# Editing a nanobody against a DUF6194 domain-containing protein

The target was a DUF6194 domain-containing protein from the Terrabacteria group.

Target sequence: MNSADFETFVMALPNVQCVKNFGYSLFFVGDDHRLPFVSIAHSDNDFDNVSNLDREGVFRLNIGVSKATFNDLNSCLPDGEIDFSMVNVFLPHPHYASQHFVCILNPDGDHVVRTKQLIKEAHAIAESIHQRKKDRR

Starting nanobody, numbered sequentially along the chain: QVQLVESGGGLVQPGGSLRLSCAASGFTFSEYYMNWYRQVPGQGLEWVTSISLERITNYADSVKGRFTVSRDNPKSTVSLQMNSLKPEDTGVYYCMAETFSEGNIEHWGQGTQVTVSS

All structures and changes in binding were predicted by computer, not measured in the laboratory.

## Mutant 1: p.Asn58Leu

Asn58, in the nanobody's CDR2, hydrogen-bonded to the backbone of target His33. Replacing it with leucine was predicted to impair binding, so the starting nanobody remained the working design. The mutant could not be placed reliably on the target. Leucine's side chain cannot form hydrogen bonds, and perhaps nothing compensated for that loss.

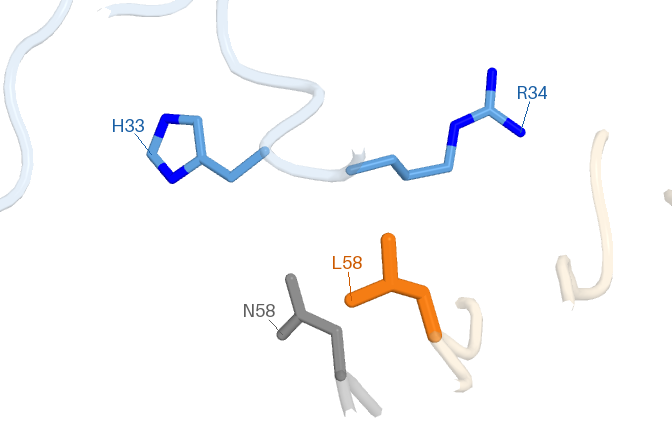
The p.Asn58Leu edit near target His33 and Arg34, with the old side chain gray, the new one orange and target residues blue. The close-ups each come from a single predicted structure, whose polar contacts are dashed; the text follows the consensus of the predictions, so the two can differ.

## Mutant 2: p.Ser52Tyr

Ser52 in CDR2 only grazed target Tyr96. Tyrosine here was predicted to improve binding, and the mutant became the working design. The ring lay against target Pro36, and the nanobody shifted: its Tyr33 reached target Pro36 and Gln99, and its Leu53 met target Phe47, while hydrogen bonds to target Arg34 and His95 disappeared. The larger side chain probably filled a gap and favored a better-packed orientation.

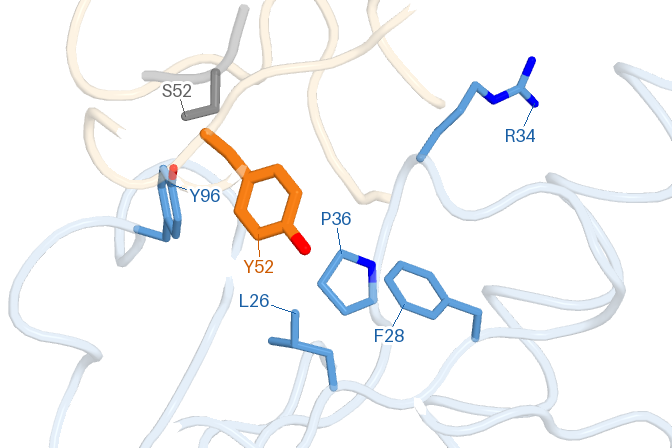
The p.Ser52Tyr edit with target Arg34, Pro36 and Tyr96.

## Mutant 3: p.Ile56Leu

Ile56 in CDR2 sat among target Phe22, Tyr24 and Phe47. Its isomer leucine was predicted to improve binding and was carried forward. Leu56 kept those aromatic partners and added target Asn21 and Leu26, while nanobody Tyr52 gained hydrogen bonds to the backbone of target His33 and Arg34. Leucine branches farther from the main chain, which may have let it reach deeper into this hydrophobic patch.

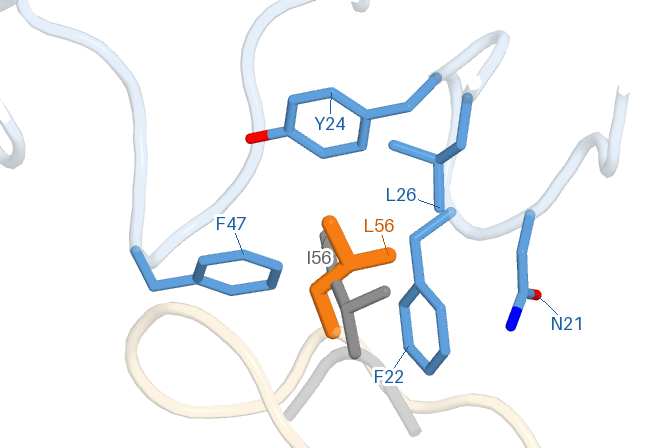
The p.Ile56Leu edit with target Phe22, Tyr24, Leu26 and Phe47.

## Mutant 4: p.Phe100Tyr

Phe100 in CDR3 occupied a pocket lined by target Phe37, Gly64, Phe101, Ile125, Ala126 and Ile129, with its backbone hydrogen-bonded to target Gln99. Adding a hydroxyl was predicted to impair binding severely, and phenylalanine stayed. Tyrosine bonded to the backbone of target Gly64 and Ala122 but lost target Ala126. The new bonds probably did not repay the cost of burying a polar group in a snug, nonpolar site.

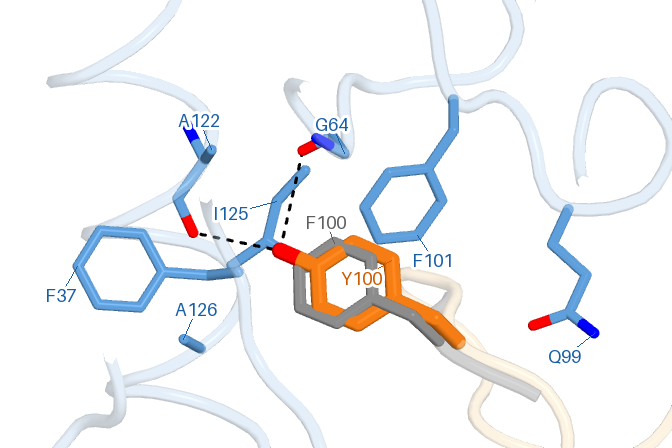
The p.Phe100Tyr edit with target Phe37, Gly64, Ala122 and Ala126.

## Mutant 5: p.Phe100Arg

The same pocket-filling Phe100 was changed to arginine. This edit was predicted to impair binding and was discarded. Arginine hydrogen-bonded to the backbone of target Gly64 and Val65 but gave up target Phe37, Ile125, Ala126 and Ile129. A flexible, charged chain seemed a poor substitute for the hydrophobic ring.

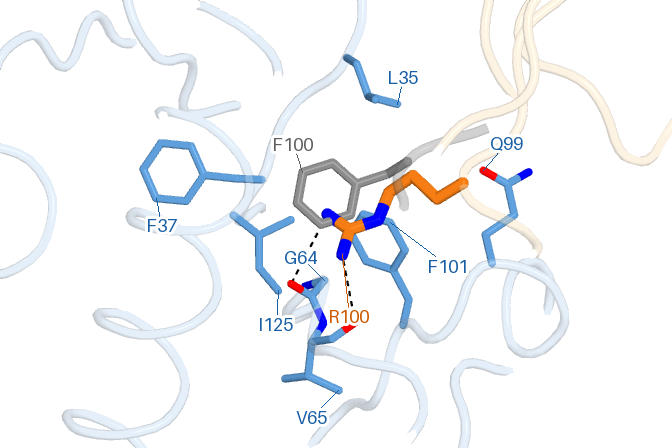
The p.Phe100Arg edit with target Phe37, Gly64, Val65 and Ile125.

## Mutant 6: p.Asn58Leu

In the working design, now carrying Tyr52 and Leu56, Asn58 still bonded to the backbone of target His33. This time leucine was predicted to improve binding, and it was kept. It nestled against Val19, Leu26 and Phe28, a nonpolar surface on the target's strands. The earlier CDR2 edits had probably brought position 58 within reach of that surface, which would explain why one edit had opposite effects in two backgrounds.

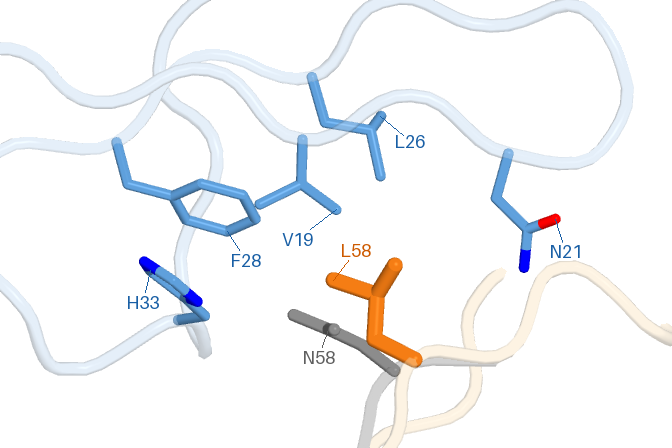
The p.Asn58Leu edit with target Val19, Leu26, Phe28 and His33.

## Mutant 7: p.Phe100Trp

Phe100, whose pocket now included target Leu35, was replaced by tryptophan. The larger ring was predicted to impair binding greatly, leaving the working design unchanged. Tryptophan reached target Ala122 and bonded to the backbone of target Val65 but lost target Ile129. Nanobody Tyr33 also lost its contact with target Pro36 and its bond to target Gln99, suggesting that the extra bulk disturbed the surrounding fit.

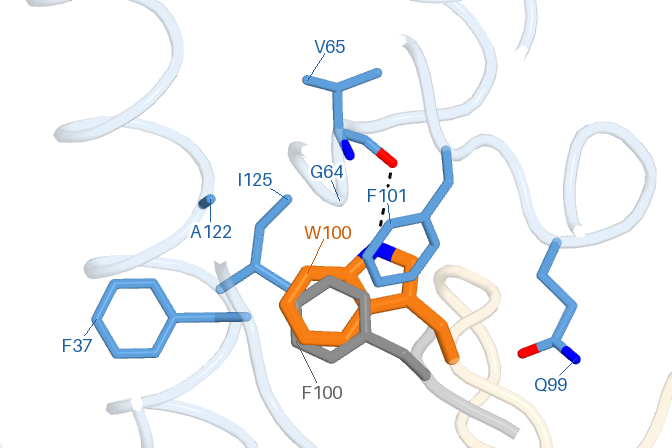
The p.Phe100Trp edit with target Phe37, Val65, Phe101 and Ala122.

## Mutant 8: p.Leu56Ile

Leu56 touched target Phe22, Tyr24, Leu26 and Phe47. Returning it to isoleucine was predicted to impair binding, so leucine remained. Isoleucine held only target Tyr24 and Phe47, supporting the idea that side-chain shape mattered here.

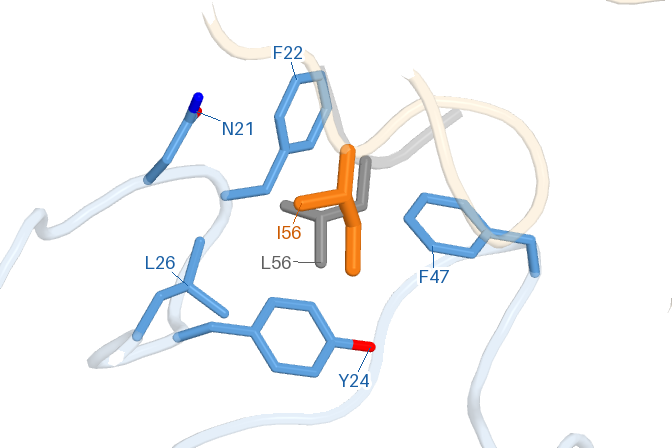
The p.Leu56Ile edit with target Phe22, Tyr24, Leu26 and Phe47.

## Mutant 9: p.Glu106Asp

Glu106 in CDR3 formed salt bridges with target Arg34 and Lys133 and rested against the lysine. Shortening it to aspartate was predicted to impair binding, and the edit was dropped. Aspartate kept both bridges and added one to target Arg136, but no longer lay along the lysine, and nanobody Tyr52 lost its bond to the backbone of target Arg34. Those losses may have outweighed the extra charge pair.

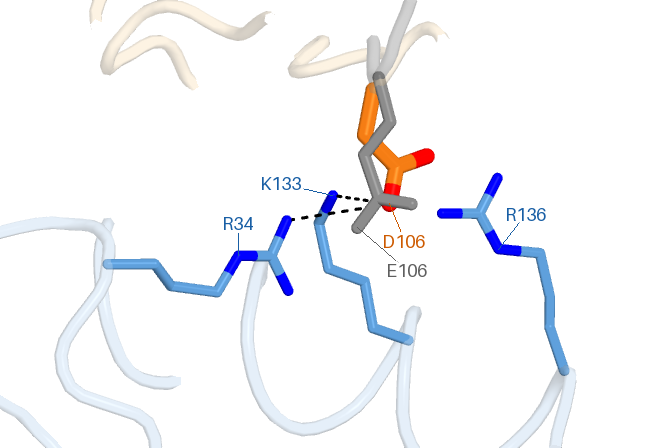
The p.Glu106Asp edit with target Arg34, Lys133 and Arg136.

## Mutant 10: p.Ile105Glu

Ile105 in CDR3 made no lasting contact with the target. Glutamate was predicted to leave binding essentially unchanged and was not adopted. It found no stable partner either, which probably explained why the new charge mattered so little.

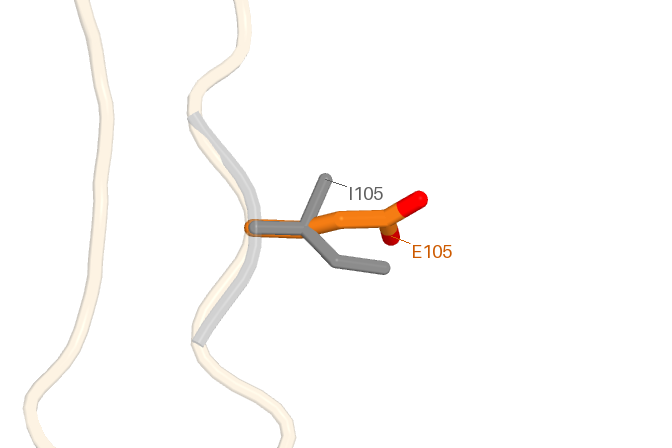
The p.Ile105Glu edit, with no target residue close enough to draw.

## Mutant 11: p.Thr57Ile

Thr57 in CDR2 hydrogen-bonded through its backbone to target Asn21. Isoleucine was predicted to impair binding sharply, so threonine was retained. The backbone bond survived, and although neighboring Leu56 lost target Phe22, the contacts did not clearly explain so large an effect.

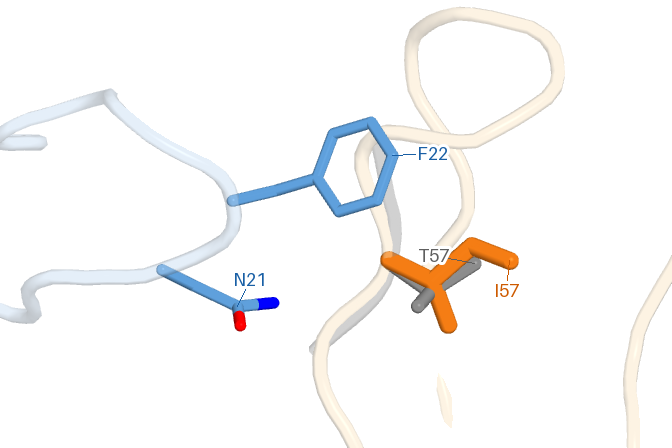
The p.Thr57Ile edit with target Asn21 and Phe22.

## Mutant 12: p.Arg55Gly

Arg55 in CDR2 formed a salt bridge with target Asp46 and leaned on target Phe47. Removing its side chain was predicted to impair binding severely, and arginine stayed. Glycine lost the bridge and scarcely reached the phenylalanine. Its greater backbone freedom may also have loosened the loop.

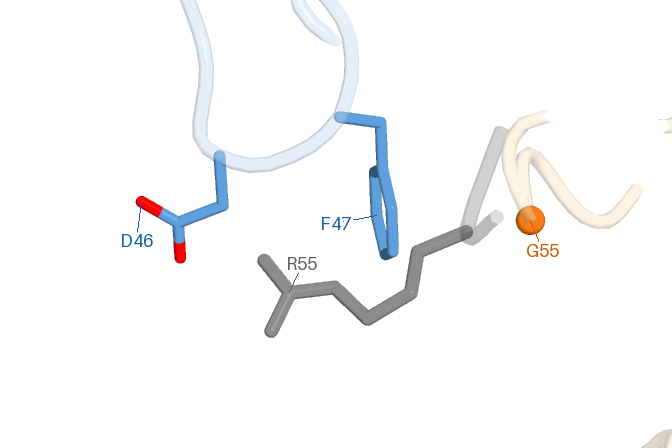
The p.Arg55Gly edit with target Asp46 and Phe47.

## Mutant 13: p.Leu56Val

Leu56, lying against target Leu26 and the nearby aromatic rings, was shortened to valine. The mutant was set aside because the edit was predicted to impair binding. Valine kept target Phe22, Tyr24 and Phe47 but, like isoleucine, missed target Leu26, a likely source of leucine's advantage.

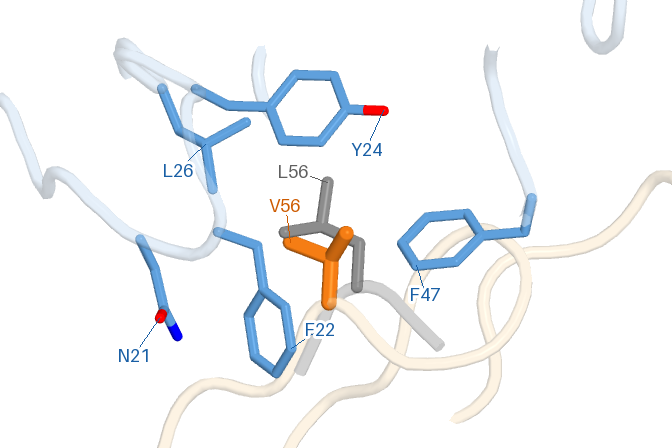
The p.Leu56Val edit with target Phe22, Tyr24, Leu26 and Phe47.

## Mutant 14: p.Glu31Leu

Glu31 in CDR1 touched target Ser98 and bonded through its backbone to target Gln99. Leucine was predicted to impair binding greatly and was rejected. The backbone bond persisted, but the serine contact vanished, as did the bond from nanobody Tyr33 to target Gln99. A nonpolar side chain probably suited this polar loop poorly.

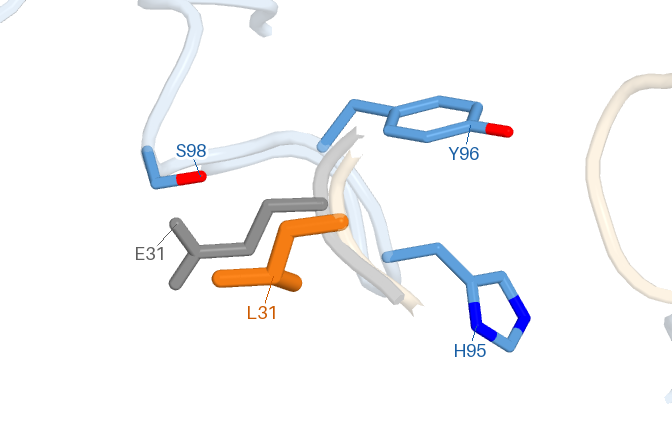
The p.Glu31Leu edit with target His95, Tyr96 and Ser98.

## Mutant 15: p.Ser101Tyr

Ser101 in CDR3 lightly brushed target Ile125, Ile129 and Arg132. A tyrosine here was predicted to impair binding strongly, so serine remained. The ring lay instead against target Ser98, Gln99 and His100, while nanobody Glu102 lost target Ile125 and nanobody Tyr33 lost target Pro36 and its bond to target Gln99. Accommodating the ring apparently disrupted more useful contacts.

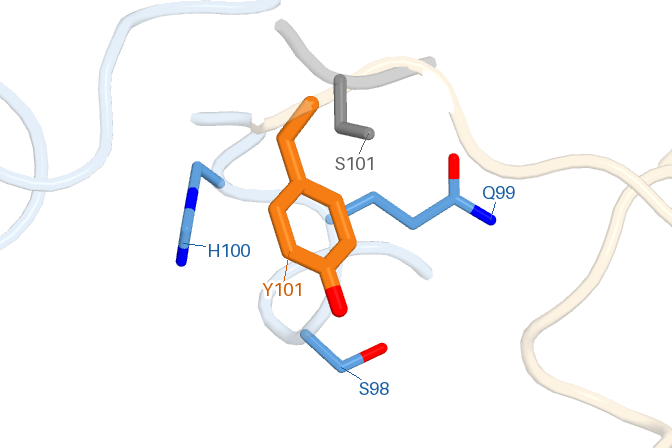
The p.Ser101Tyr edit with target Ser98, Gln99 and His100.

## Mutant 16: p.Glu31Ile

Glu31, in contact with target Ser98 and Gln99, was changed to isoleucine. The edit was predicted to impair binding and was not kept. Like leucine, isoleucine preserved the backbone bond but lost the serine contact, again suggesting a preference for a polar side chain.

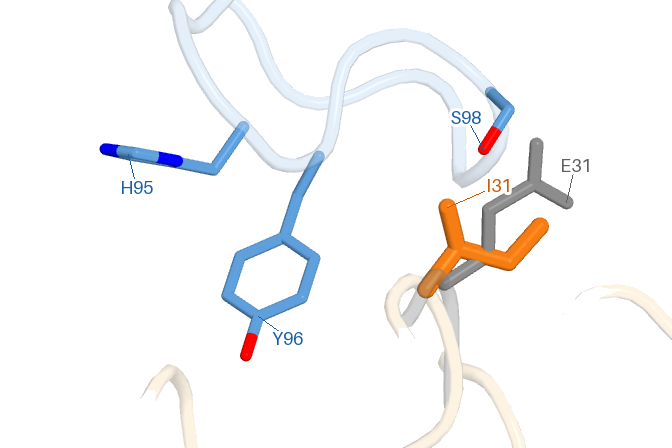
The p.Glu31Ile edit with target His95, Tyr96 and Ser98.

## Mutant 17: p.Glu106Thr

Glu106 paired with the positive charges of target Arg34 and Lys133. Threonine was predicted to impair binding, so the working design kept glutamate. The short, neutral side chain made no persistent target contact, and the lost salt bridges were the likely cause.

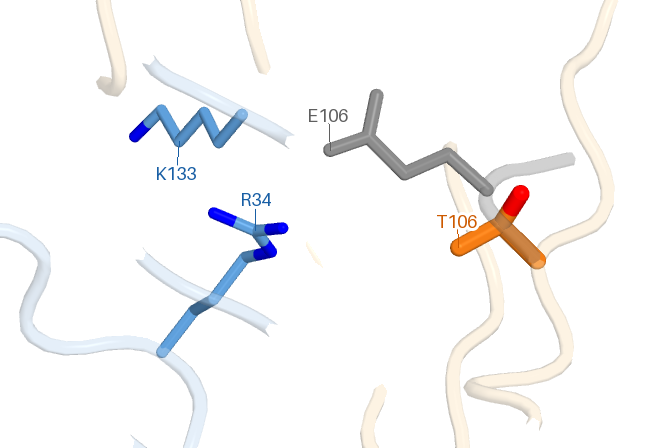
The p.Glu106Thr edit with target Arg34 and Lys133.

## What the target wants from a binder

The best design carried p.Ser52Tyr, p.Ile56Leu and p.Asn58Leu, all in CDR2. Together they were predicted to improve binding greatly over the start, with a confidently modelled interface.

Final sequence: QVQLVESGGGLVQPGGSLRLSCAASGFTFSEYYMNWYRQVPGQGLEWVTSIYLERLTLYADSVKGRFTVSRDNPKSTVSLQMNSLKPEDTGVYYCMAETFSEGNIEHWGQGTQVTVSS

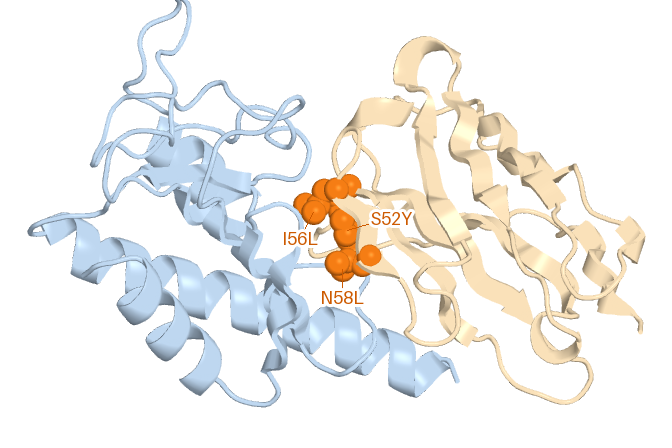
The final complex, with the target pale blue, the nanobody pale orange and the edited side chains as orange spheres.

The predictions favored closely fitted packing in CDR2: tyrosine at 52 against target Pro36 and the adjacent backbone, leucine at 56 between target Leu26 and the aromatic patch, and, once those were present, leucine at 58 on target Val19, Leu26 and Phe28. In CDR3, phenylalanine at 100 suited the hydrophobic pocket better than any replacement tried.

Around these contacts, the predictions favored charged nanobody residues: Arg55 facing target Asp46, Glu106 facing target Arg34 and Lys133, and Glu31 beside target Ser98. They argued against polar or larger groups at 100, beta-branched residues at 56, aliphatic residues at 31, isoleucine at 57, a bulky ring at 101, and shorter side chains at 55 or 106. Extra hydrogen bonds or salt bridges did not by themselves improve predicted binding.